The target is a Pseudomonas tail fiber protein.

Target sequence: MGIKLVSPGALAPWYTKVIPPVSRGLEGWFCFDTSLDRIGYNRASGKANARLVGVPSVFSTHARFKGGVNFLETAIAETEEFTVIVVGKSAGPLGGTGTATAVPYVGNYAGASPGLAGGLQLYHISDTTLTGQANRLNSTGDGSTSAQSQISDVAANWGIRCLRSSGSGGNQTWNLTTGVRGNQQLATKRLLASVPLRIGGTYASTFGGESDVSHVAVYSVALSDDEITVVAAAMRKRMARLGVIV

Starting minibinder sequence: GRKKIEGKYEDGKFILTITDYDDNMKRIYTIDDKEKTIKIEVTDGDKTVTSTIPYTDDDDFIIEL

Modelled complex:
């Protein structure tokens, strides 16, 4: 076993596993400042790589995904509780306010089907609104709801964005760059999708917007506020080395 | 940004401490070669978060400073 320390002026090799500051429930750690053949590499120890679908553009600091066209399909199954943290932004103005132009960052929502649609999704629905979704039973128990937590959020700005779902605490969306938080407090039973999480896409026929994504962390637990803040601090330091302030 | 990196061997374990003076953050990695675990303790001001990962002899890890 070996441990290498990477200085502030250097980037870690794409093929090495990392020890992030929080490892409780870690399922995915993806970095997109590499190259097309390397963006699917999952740096979380003992976890499978993602499969590349289509041909996203890769830049020095990030990858550009387009929903429904090019994205990563991870091997990560949805869990009842979870935390997803993304460093990214929309690639430009969305050009609309409906789901057709929405920009997906991470999720496995497949769109509505009659009855009990499941899944999770972190996305921009508009130039100014970030939506966190983790499907649950509705309050009467006879149907499903996306149980959305929505916050004011400038989609074209780089930022650290989090979706967390806990059993009793509901669904929370948090922009750790601006400090803006939202909380959907509905604590009904989660409705999980059976398909793995995607980065830069979802399973719905809409959500075709373009994202710029530099970093994704996925956890199978509802991390605490302190744990999320510590992960975000590490992501912020990485982005600073890439010349991006978040 | 100034960082202090310290290493010591204590009670059969290697302890790596990284102190970041720019953000008042301290990271302590305790490597237990008997149990094949790395304990990670991160202190951010007055908050401490702790987690543990297992390792194998073939693992090669990076810690980003």
């Amino acid at each position: 076993m070996g441990i290498k320390l990477v200085s502030p002026g250097a980037l870690a090799p794409w093929y090495t596993k990392v020890i992030p500051p929080v490892s409780r429930g870690l399922e995915g750690w993806f970095c997109f400042d590499t190259s097309l053949d390397r963006i699917g590499y999952n740096r979380a120890s003992g976890k499978a790589n993602a499969r590349l679908v289509g041909v996203p553009s890769v830049f020095s600091t990030h990858a550009r995904f387009k929903g429904g066209v090019n994205f990563l399909e991870t091997a990560i199954a949805e869990t009842e509780e979870f935390t997803v943290i993304v460093v990214g932004k929309s690639a430009g103005p969305l050009g609309g306010t409906g789901t057709a132009t929405a920009v997906p960052y991470v999720g496995n929502y497949a769109g509505a089907s009659p009855g009990l649609a499941g899944g999770l999704q972190l996305y921009h629905i508009s130039d100014t609104t970030l939506t966190g979704q983790a499907n649950r039973l509705n309050s009467t128990g006879d149907g499903s709801t996306s149980a959305q937590s929505q916050i004011s959020d400038v989609a074209a700005n780089w930022g650290i964005r989090c979706l967390r779902s806990s059993g009793s605490g509901g669904n929370q969306t948090w922009n750790l760059t601006t400090g803006v938080r939202g909380n959907q407090q509905l604590a009904t039973k989660r409705l999980l999708a059976s398909v793995p999480l995607r980065i830069g896409g979802t399973y719905a026929s809409t959500f075709g917007g373009e994202s710029d994504v530099s970093h994704v962390a996925v956890y199978s637990v509802a991390l605490s506020d302190d744990e999320i803040t510590v992960v975000a601090a590490a992501m912020r330091k990485r982005m600073a080395r890439l010349g991006v302030i978040v | 940004g100034r960082k202090k990196i310290e290493g010591k061997y204590e009670d059969g374990k290697f302890i790596l401490t990284i102190t970041d003076y720019d953000d008042n953050m301290k990271r302590i990695y305790t490597i237990d070669d008997k149990e094949k675990t790395i304990k990670i303790e991160v202190t951010d001001g007055d908050k401490t978060v702790t987690s543990t990962i297992p390792y194998t002899d073939d693992d090669d890890f990076i810690i980003e400073l």

Every structure and binding outcome described here was computed rather than measured.

## Candidate 1

The starting design, which served as the reference, received serine in place of Asp20, glutamate in place of Tyr55 and asparagine in place of Asp59. Asp20 had formed a salt bridge with target Lys237, while Tyr55 and Asp59 met the target's Met1 and Gly2.

Predicted binding was far weaker, and no reliable complex emerged. Losing a charge pair and an aromatic contact together may have been responsible.

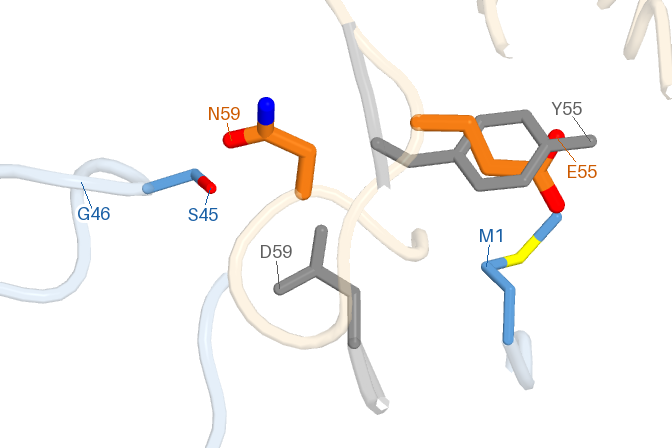
Asn59 and Glu55, overlaid on the earlier pose near target Met1, Ser45 and Gly46, with old side chains gray, new ones orange and target residues blue. Here and below, any dashes link polar atoms that lie close in one sampled model; the description keeps to bonds found in a majority of the models.

## Candidate 2

This binder had arginine in place of Ile40, tyrosine in place of Val49 and valine in place of Ile62. The originals had touched target Ile19 and Pro21, the Asp226–Val230 helix, and Val6, Pro13 and Thr16, respectively.

It scored below the reference. Arg40 kept only Ile19, Tyr49 kept only Val230, and Val62 lost its backbone bond to Ile19. The bulkier residues at 40 and 49 probably fitted less well.

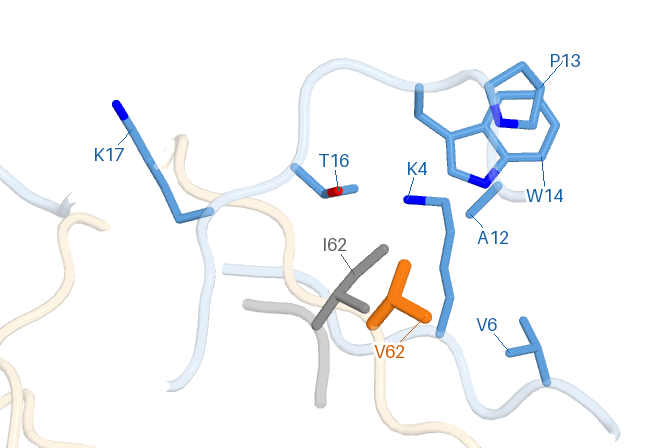
Valine in place of Ile62, near target Val6, Ala12, Pro13 and Thr16.

## Candidate 3

The mutations were phenylalanine in place of Tyr55, glutamate in place of Asp58 and tyrosine in place of Leu65. Tyr55 had rested against target Met1 and Leu65 against target Leu5, Val6 and Ser7, while Asp58 had no steady partner.

The modelled interface deteriorated. Those contacts survived and Tyr65 also reached target Pro8, so the contacts offered no explanation.

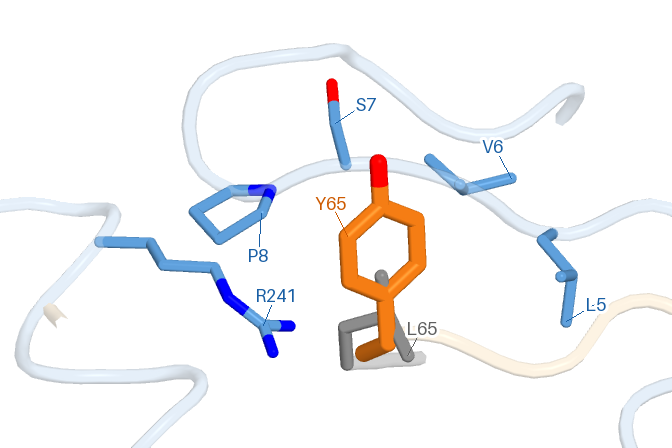
Tyrosine in place of Leu65, beside target Leu5, Val6, Ser7 and Pro8.

## Candidate 4

Glutamate went in place of Ile53, serine in place of Thr56 and asparagine in place of Glu64. Ile53 had covered target Ile19, Thr56 had grazed target Met1, and Glu64 had paired with target Arg238 and Arg241.

The candidate was expected to be a much weaker binder, and its position was uncertain. A charge beside hydrophobic Ile19 was one plausible cause.

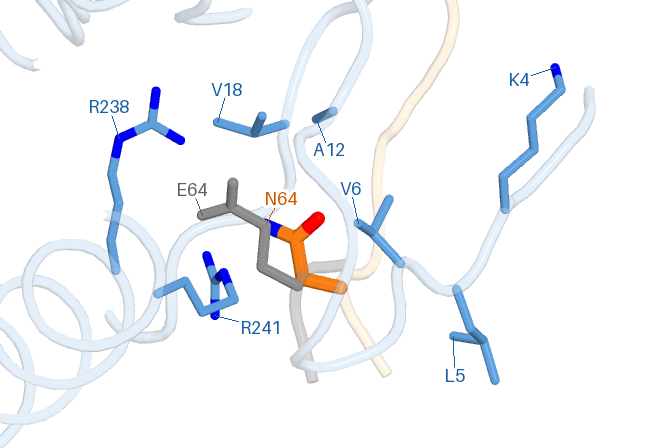
Asparagine in place of Glu64, overlaid on the earlier pose near target Val6, Arg238 and Arg241.

## Candidate 5

Next came asparagine in place of Asp23, phenylalanine in place of Asp57 and glutamate in place of Ile63. On the target, Asp23 had paired with Lys237, Asp57 had bonded to the Met1 backbone, and Ile63 had nestled among Ile3, Leu5 and Ile19.

The set was predicted to be strongly deleterious, leaving no dependable binding arrangement. Burying a carboxylate among three aliphatic side chains would probably be costly.

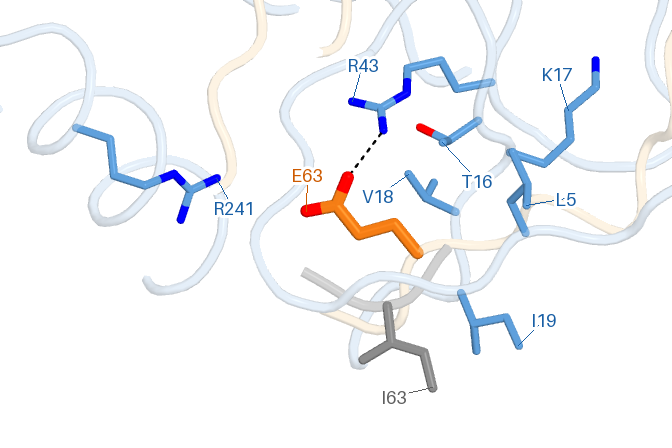
Glutamate in place of Ile63, with target Leu5, Val18 and Ile19.

## Candidate 6

This candidate carried tyrosine in place of Asp58, which lacked a steady contact, and glutamate in place of Asp60, a salt-bridge partner of target Lys4.

Predicted binding was weaker. Tyr58 only brushed target Met1, and Glu60 only skimmed target Gly2, Lys4 and Lys17. The salt bridge had apparently gone with nothing to compensate.

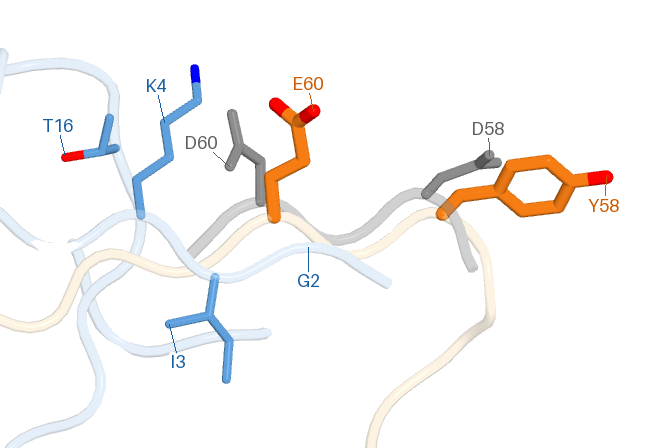
Glu60 and Tyr58, shown with target Gly2, Ile3, Lys4 and Thr16.

## Candidate 7

The binder took valine in place of Ile40, valine in place of Ile63 and lysine in place of Glu64. Both isoleucines had touched target Ile19, and Glu64 had bridged to target Arg238 and Arg241.

It scored far below the reference. Neither valine reached Ile19, and Lys64 formed no salt bridge. Thinner hydrophobic cover and a positive charge near arginines may both have contributed.

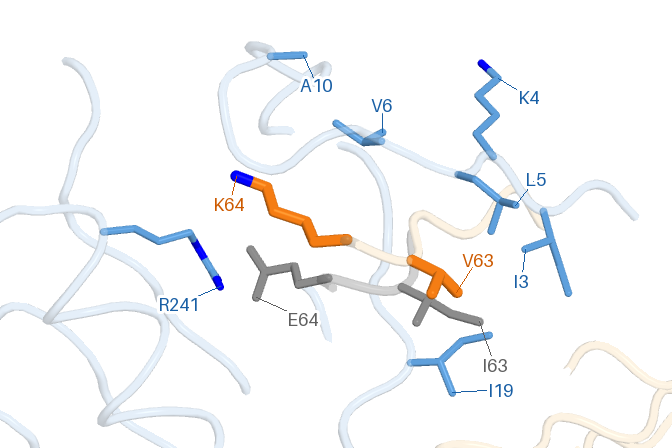
Val63 and Lys64, near target Ile3, Leu5, Ile19 and Arg241.

## Candidate 8

Glutamate in place of Asp60 was combined with threonine in place of Ile62. Asp60 had paired with target Lys4, and Ile62 had lain against target Val6, Pro13 and Thr16.

The modelled interface improved, making this the new reference. Glu60 formed a backbone bond with target Lys17, while Thr62 kept Val6 and hydrogen-bonded to Thr16. Threonine's methyl and hydroxyl groups may suit this partly polar site. Since Glu60 had also appeared in candidate 6, it did not seem sufficient alone.

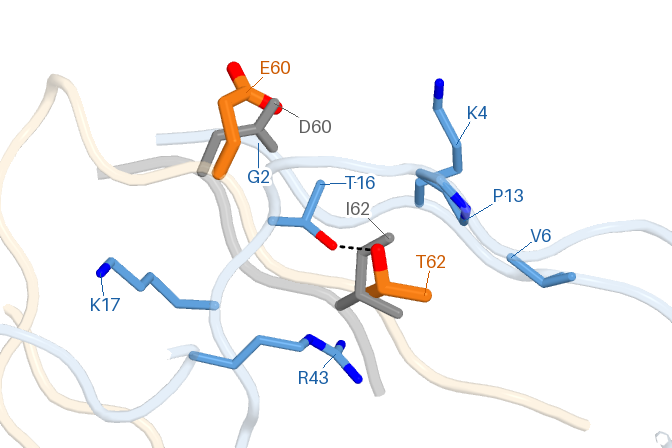
Thr62 and Glu60, with target Lys4, Val6, Thr16 and Lys17.

## Candidate 9

The updated reference received valine in place of Ile31, leucine in place of Phe61 and isoleucine in place of Leu65. Their target partners had been Ile3 for Ile31; Met1, Lys17 and Ile19 for Phe61; and Leu5 through Ser7 for Leu65.

A much weaker binder was expected, and no trustworthy complex formed. Although each mutation was conservative, reshaping three hydrophobic contacts at once may have spoiled the fit.

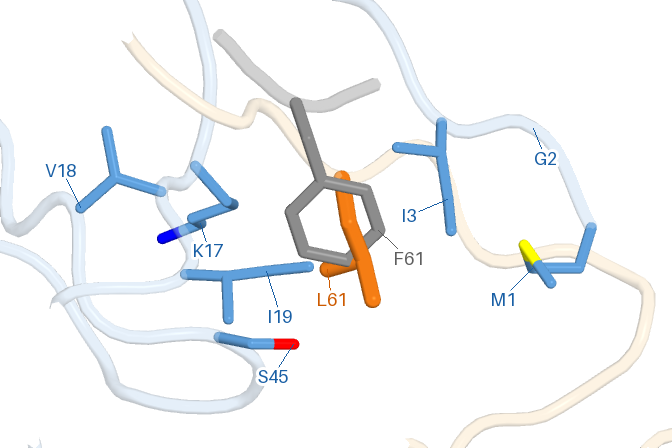
Leucine in place of Phe61, near target Met1, Lys17 and Ile19.

## Candidate 10

Leucine in place of Phe61 was now paired with leucine in place of Glu64. Phe61 had touched target Met1, Lys17 and Ile19, while Glu64 in this reference simply leaned on target Arg241.

The modelled interface deteriorated sharply. Leu61 retained its backbone bonds and Ile19, and Leu64 touched only target Val6. The binder's Tyr29 and Ile38 also left Ile19, suggesting looser packing overall.

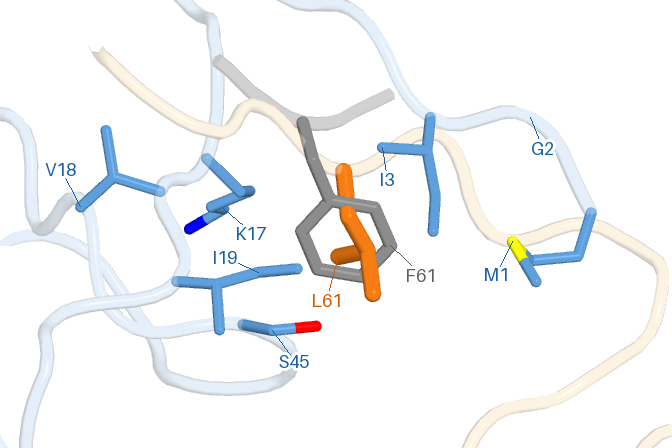
Leucine in place of Phe61, with target Met1, Gly2, Lys17 and Ile19.

## Candidate 11

This one had isoleucine in place of Val49, which faced target Asp226, Glu227 and Val230, and lysine in place of Glu64, next to target Arg241.

Predicted binding was far weaker. Ile49 kept the same partners. Lys64 gained a hydrogen bond to the target's Ala10 backbone but sat close to Arg241, making charge repulsion the likelier cause.

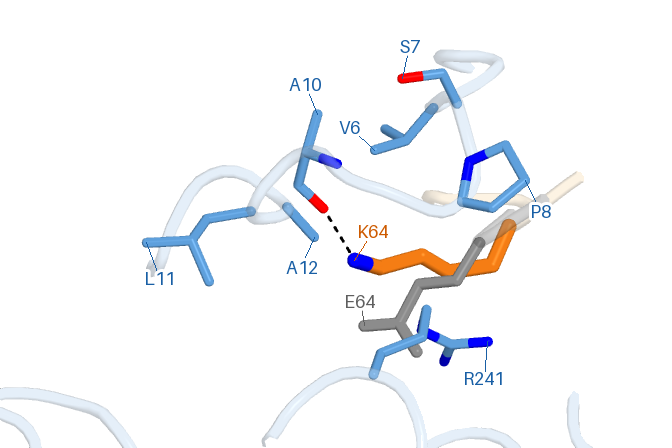
Lysine in place of Glu64, near target Val6, Ala10 and Arg241.

## Candidate 12

Aspartate went in place of Phe61, the neighbor of target Met1, Lys17 and Ile19. Isoleucine went in place of Thr62, which had hydrogen-bonded to target Thr16.

The pair was predicted to be strongly deleterious. Asp61 bonded to target Ser45 but lost Met1, Lys17 and a backbone bond to Gly2, while Ile62 lost the Thr16 bond. Position 61 probably needed a hydrophobic side chain.

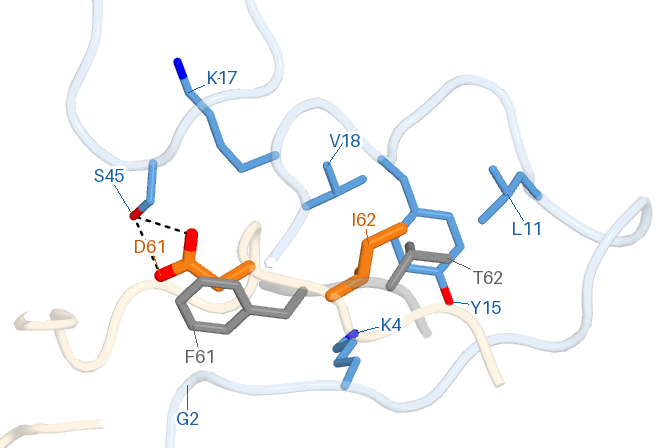
Ile62 and Asp61, with target Lys4, Tyr15, Lys17, Val18 and Ser45.

## Candidate 13

The mutations were tyrosine in place of Asp44, threonine in place of Val49 and proline in place of Glu64. On the target, Asp44 had grazed Thr229 and Ala233, Val49 had met Asp226, Glu227 and Val230, and Glu64 had touched Arg241.

The candidate scored far below the reference. Tyr44 settled against Thr229 and Ala233, and Thr49 added target Val22, but Pro64 left Arg241 for target Val18. Proline lacks a backbone NH and may have distorted the binder's last strand.

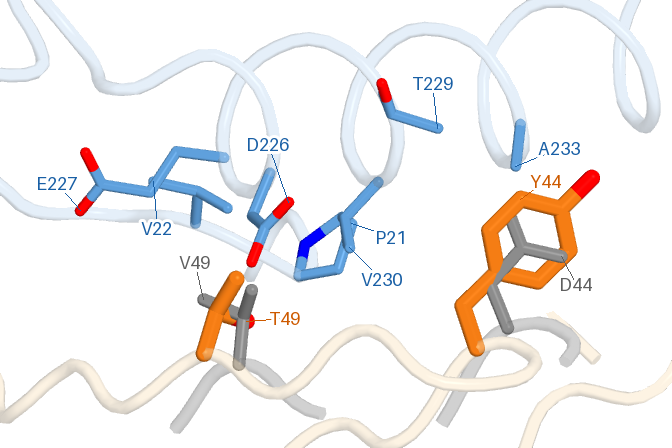
Thr49 and Tyr44, beside target Asp226, Glu227, Thr229, Val230 and Ala233.

## Candidate 14

Here the binder had asparagine in place of Tyr55, glutamate in place of Asp57 and phenylalanine in place of Ile63. The first two had contacted target Met1, and Ile63 had sat among target Ile3, Leu5 and Ile19.

It was expected to be a far weaker binder and could not be placed reliably. The ring at 63 may have been too bulky, though the loop mutations could also have mattered.

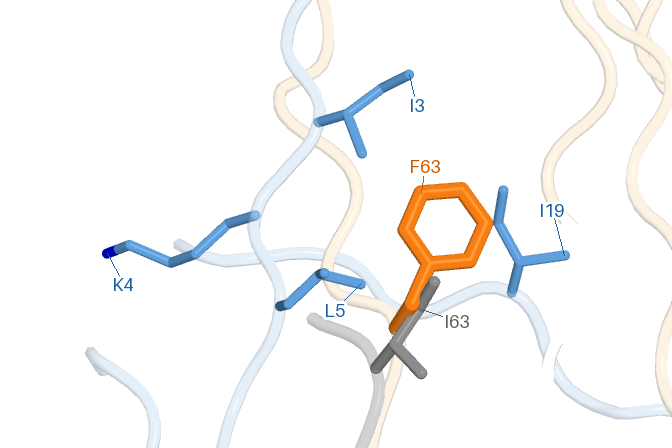
Phenylalanine in place of Ile63, among target Ile3, Lys4, Leu5 and Ile19.

## Candidate 15

Valine in place of Leu16 accompanied tyrosine in place of Ile63. Both originals had touched target Leu5, with Ile63 also reaching target Ile3 and Ile19.

Predicted binding was much weaker, with no credible docking geometry. Charged, smaller and aromatic residues at 63 had all fared badly, suggesting a close fit for isoleucine, although none was tested alone.

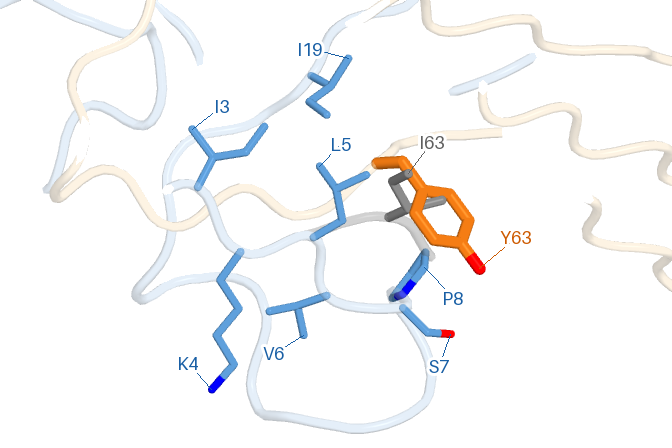
Tyrosine in place of Ile63, near target Ile3, Leu5 and Ile19.

## Candidate 16

This candidate combined glycine in place of Lys3, aspartate in place of Ile38 and leucine in place of Glu64. The originals had been near target Lys237, Ile19 and Arg241, respectively.

The modelled interface deteriorated severely, and the binder's location became uncertain. Aspartate beside Ile19 was a likely liability, and glycine may have loosened the first strand.

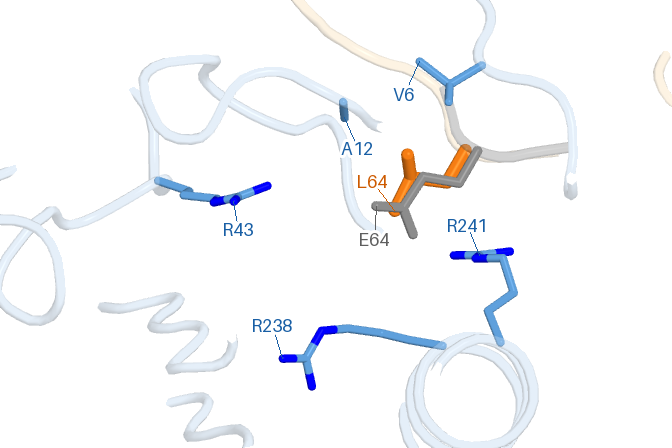
Leucine in place of Glu64, with target Val6, Arg238 and Arg241.

## Candidate 17

The binder received glutamate in place of Asp33, tyrosine in place of Asp44 and leucine in place of Glu64. Asp33 had no steady partner, Asp44 had just reached target Thr229 and Ala233, and Glu64 had leaned on target Arg241.

It scored above the reference and replaced it. Glu33 still had no steady contact, Tyr44 lay against Thr229 and Ala233, and Leu64 touched target Val6, Arg238 and Arg241. Added nonpolar contact probably helped, since arginine offers an aliphatic stem as well as a charge. Both Tyr44 and Leu64 had appeared in poorer candidates, so the combination seemed to matter.

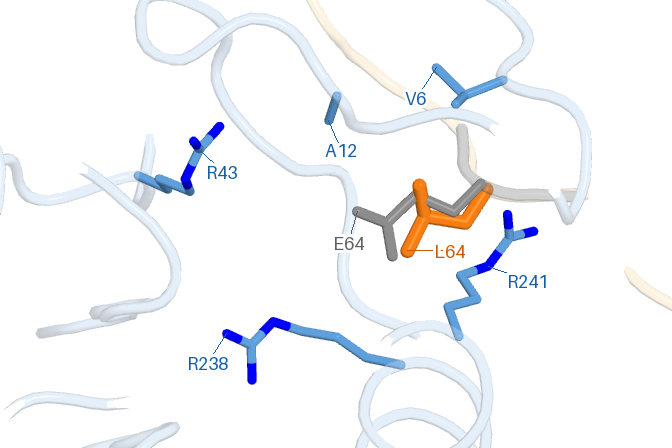
Leucine in place of Glu64, near target Val6, Ala12, Arg238 and Arg241.

## Candidate 18

The mutations were methionine in place of Ile53, lysine in place of Thr56 and leucine in place of Phe61. On the target, Ile53 had touched Ile19, Thr56 had grazed Met1, and Phe61 had met Met1, Lys17, Ile19 and Ser45.

Predicted binding was stronger, and all three were kept. Met53 and Lys56 retained their predecessors' contacts. Unlike in candidate 10, Leu61 held Met1 and Lys17 as well as Ile19. The binder's Thr62 gained a backbone bond to Ile19, and its Ser51 a hydrogen bond to target Ser23. The strands may have seated better, but no single mutation could be credited.

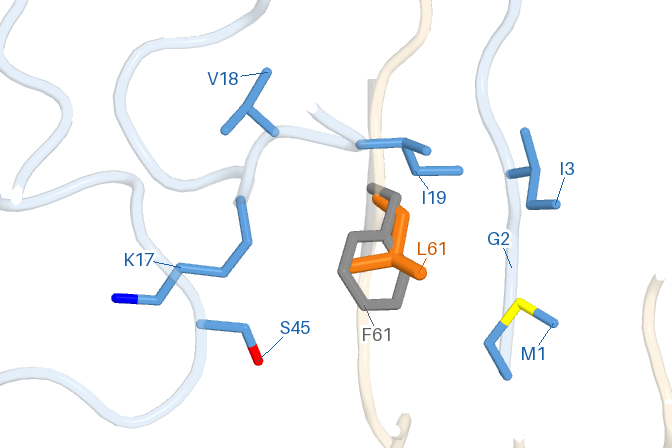
Leucine in place of Phe61, beside target Met1, Lys17, Ile19 and Ser45.

## What the predictions favored

Candidate 18 was the best overall, with a confidently modelled interface and far stronger predicted binding than the start. It carried Glu33, Tyr44, Met53, Lys56, Glu60, Leu61, Thr62 and Leu64.

Final sequence: GRKKIEGKYEDGKFILTITDYDDNMKRIYTIDEKEKTIKIEVTYGDKTVTSTMPYKDDDELTILL

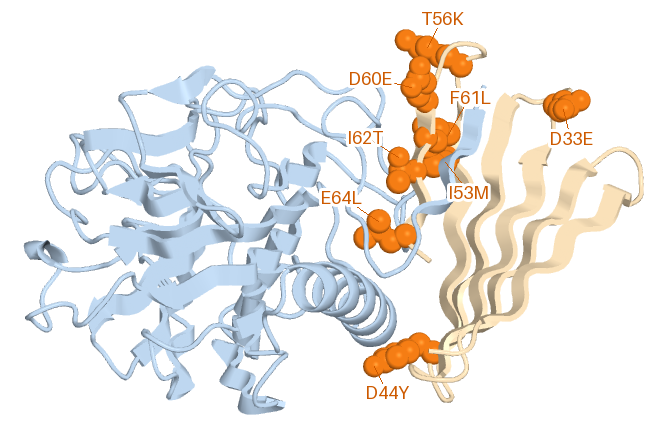
The final complex, with the target pale blue, the binder pale orange and side chains that differ from the start as orange spheres.

The predictions favored a last binder strand that formed backbone bonds with target Gly2, Lys4 and Val6 on one side, and Lys17 and Ile19 on the other. Along it, they preferred a hydrophobic residue at 61, threonine at 62, isoleucine at 63 and, in the right combination, leucine at 64.

The best design also surrounded target Ile19 with nonpolar side chains from binder positions 29, 38, 40 and 53, and kept Tyr55 on target Met1. Its Tyr44 and Val49 covered the target helix around Val230, and its Asp20 and Asp23 paired with target Lys237.

Judging from mutations made in groups, the things to avoid were charges at binder positions 38, 40, 53, 61 and 63, a smaller or aromatic residue at 63, non-aromatic polar residues at 55, and lysine or proline at 64.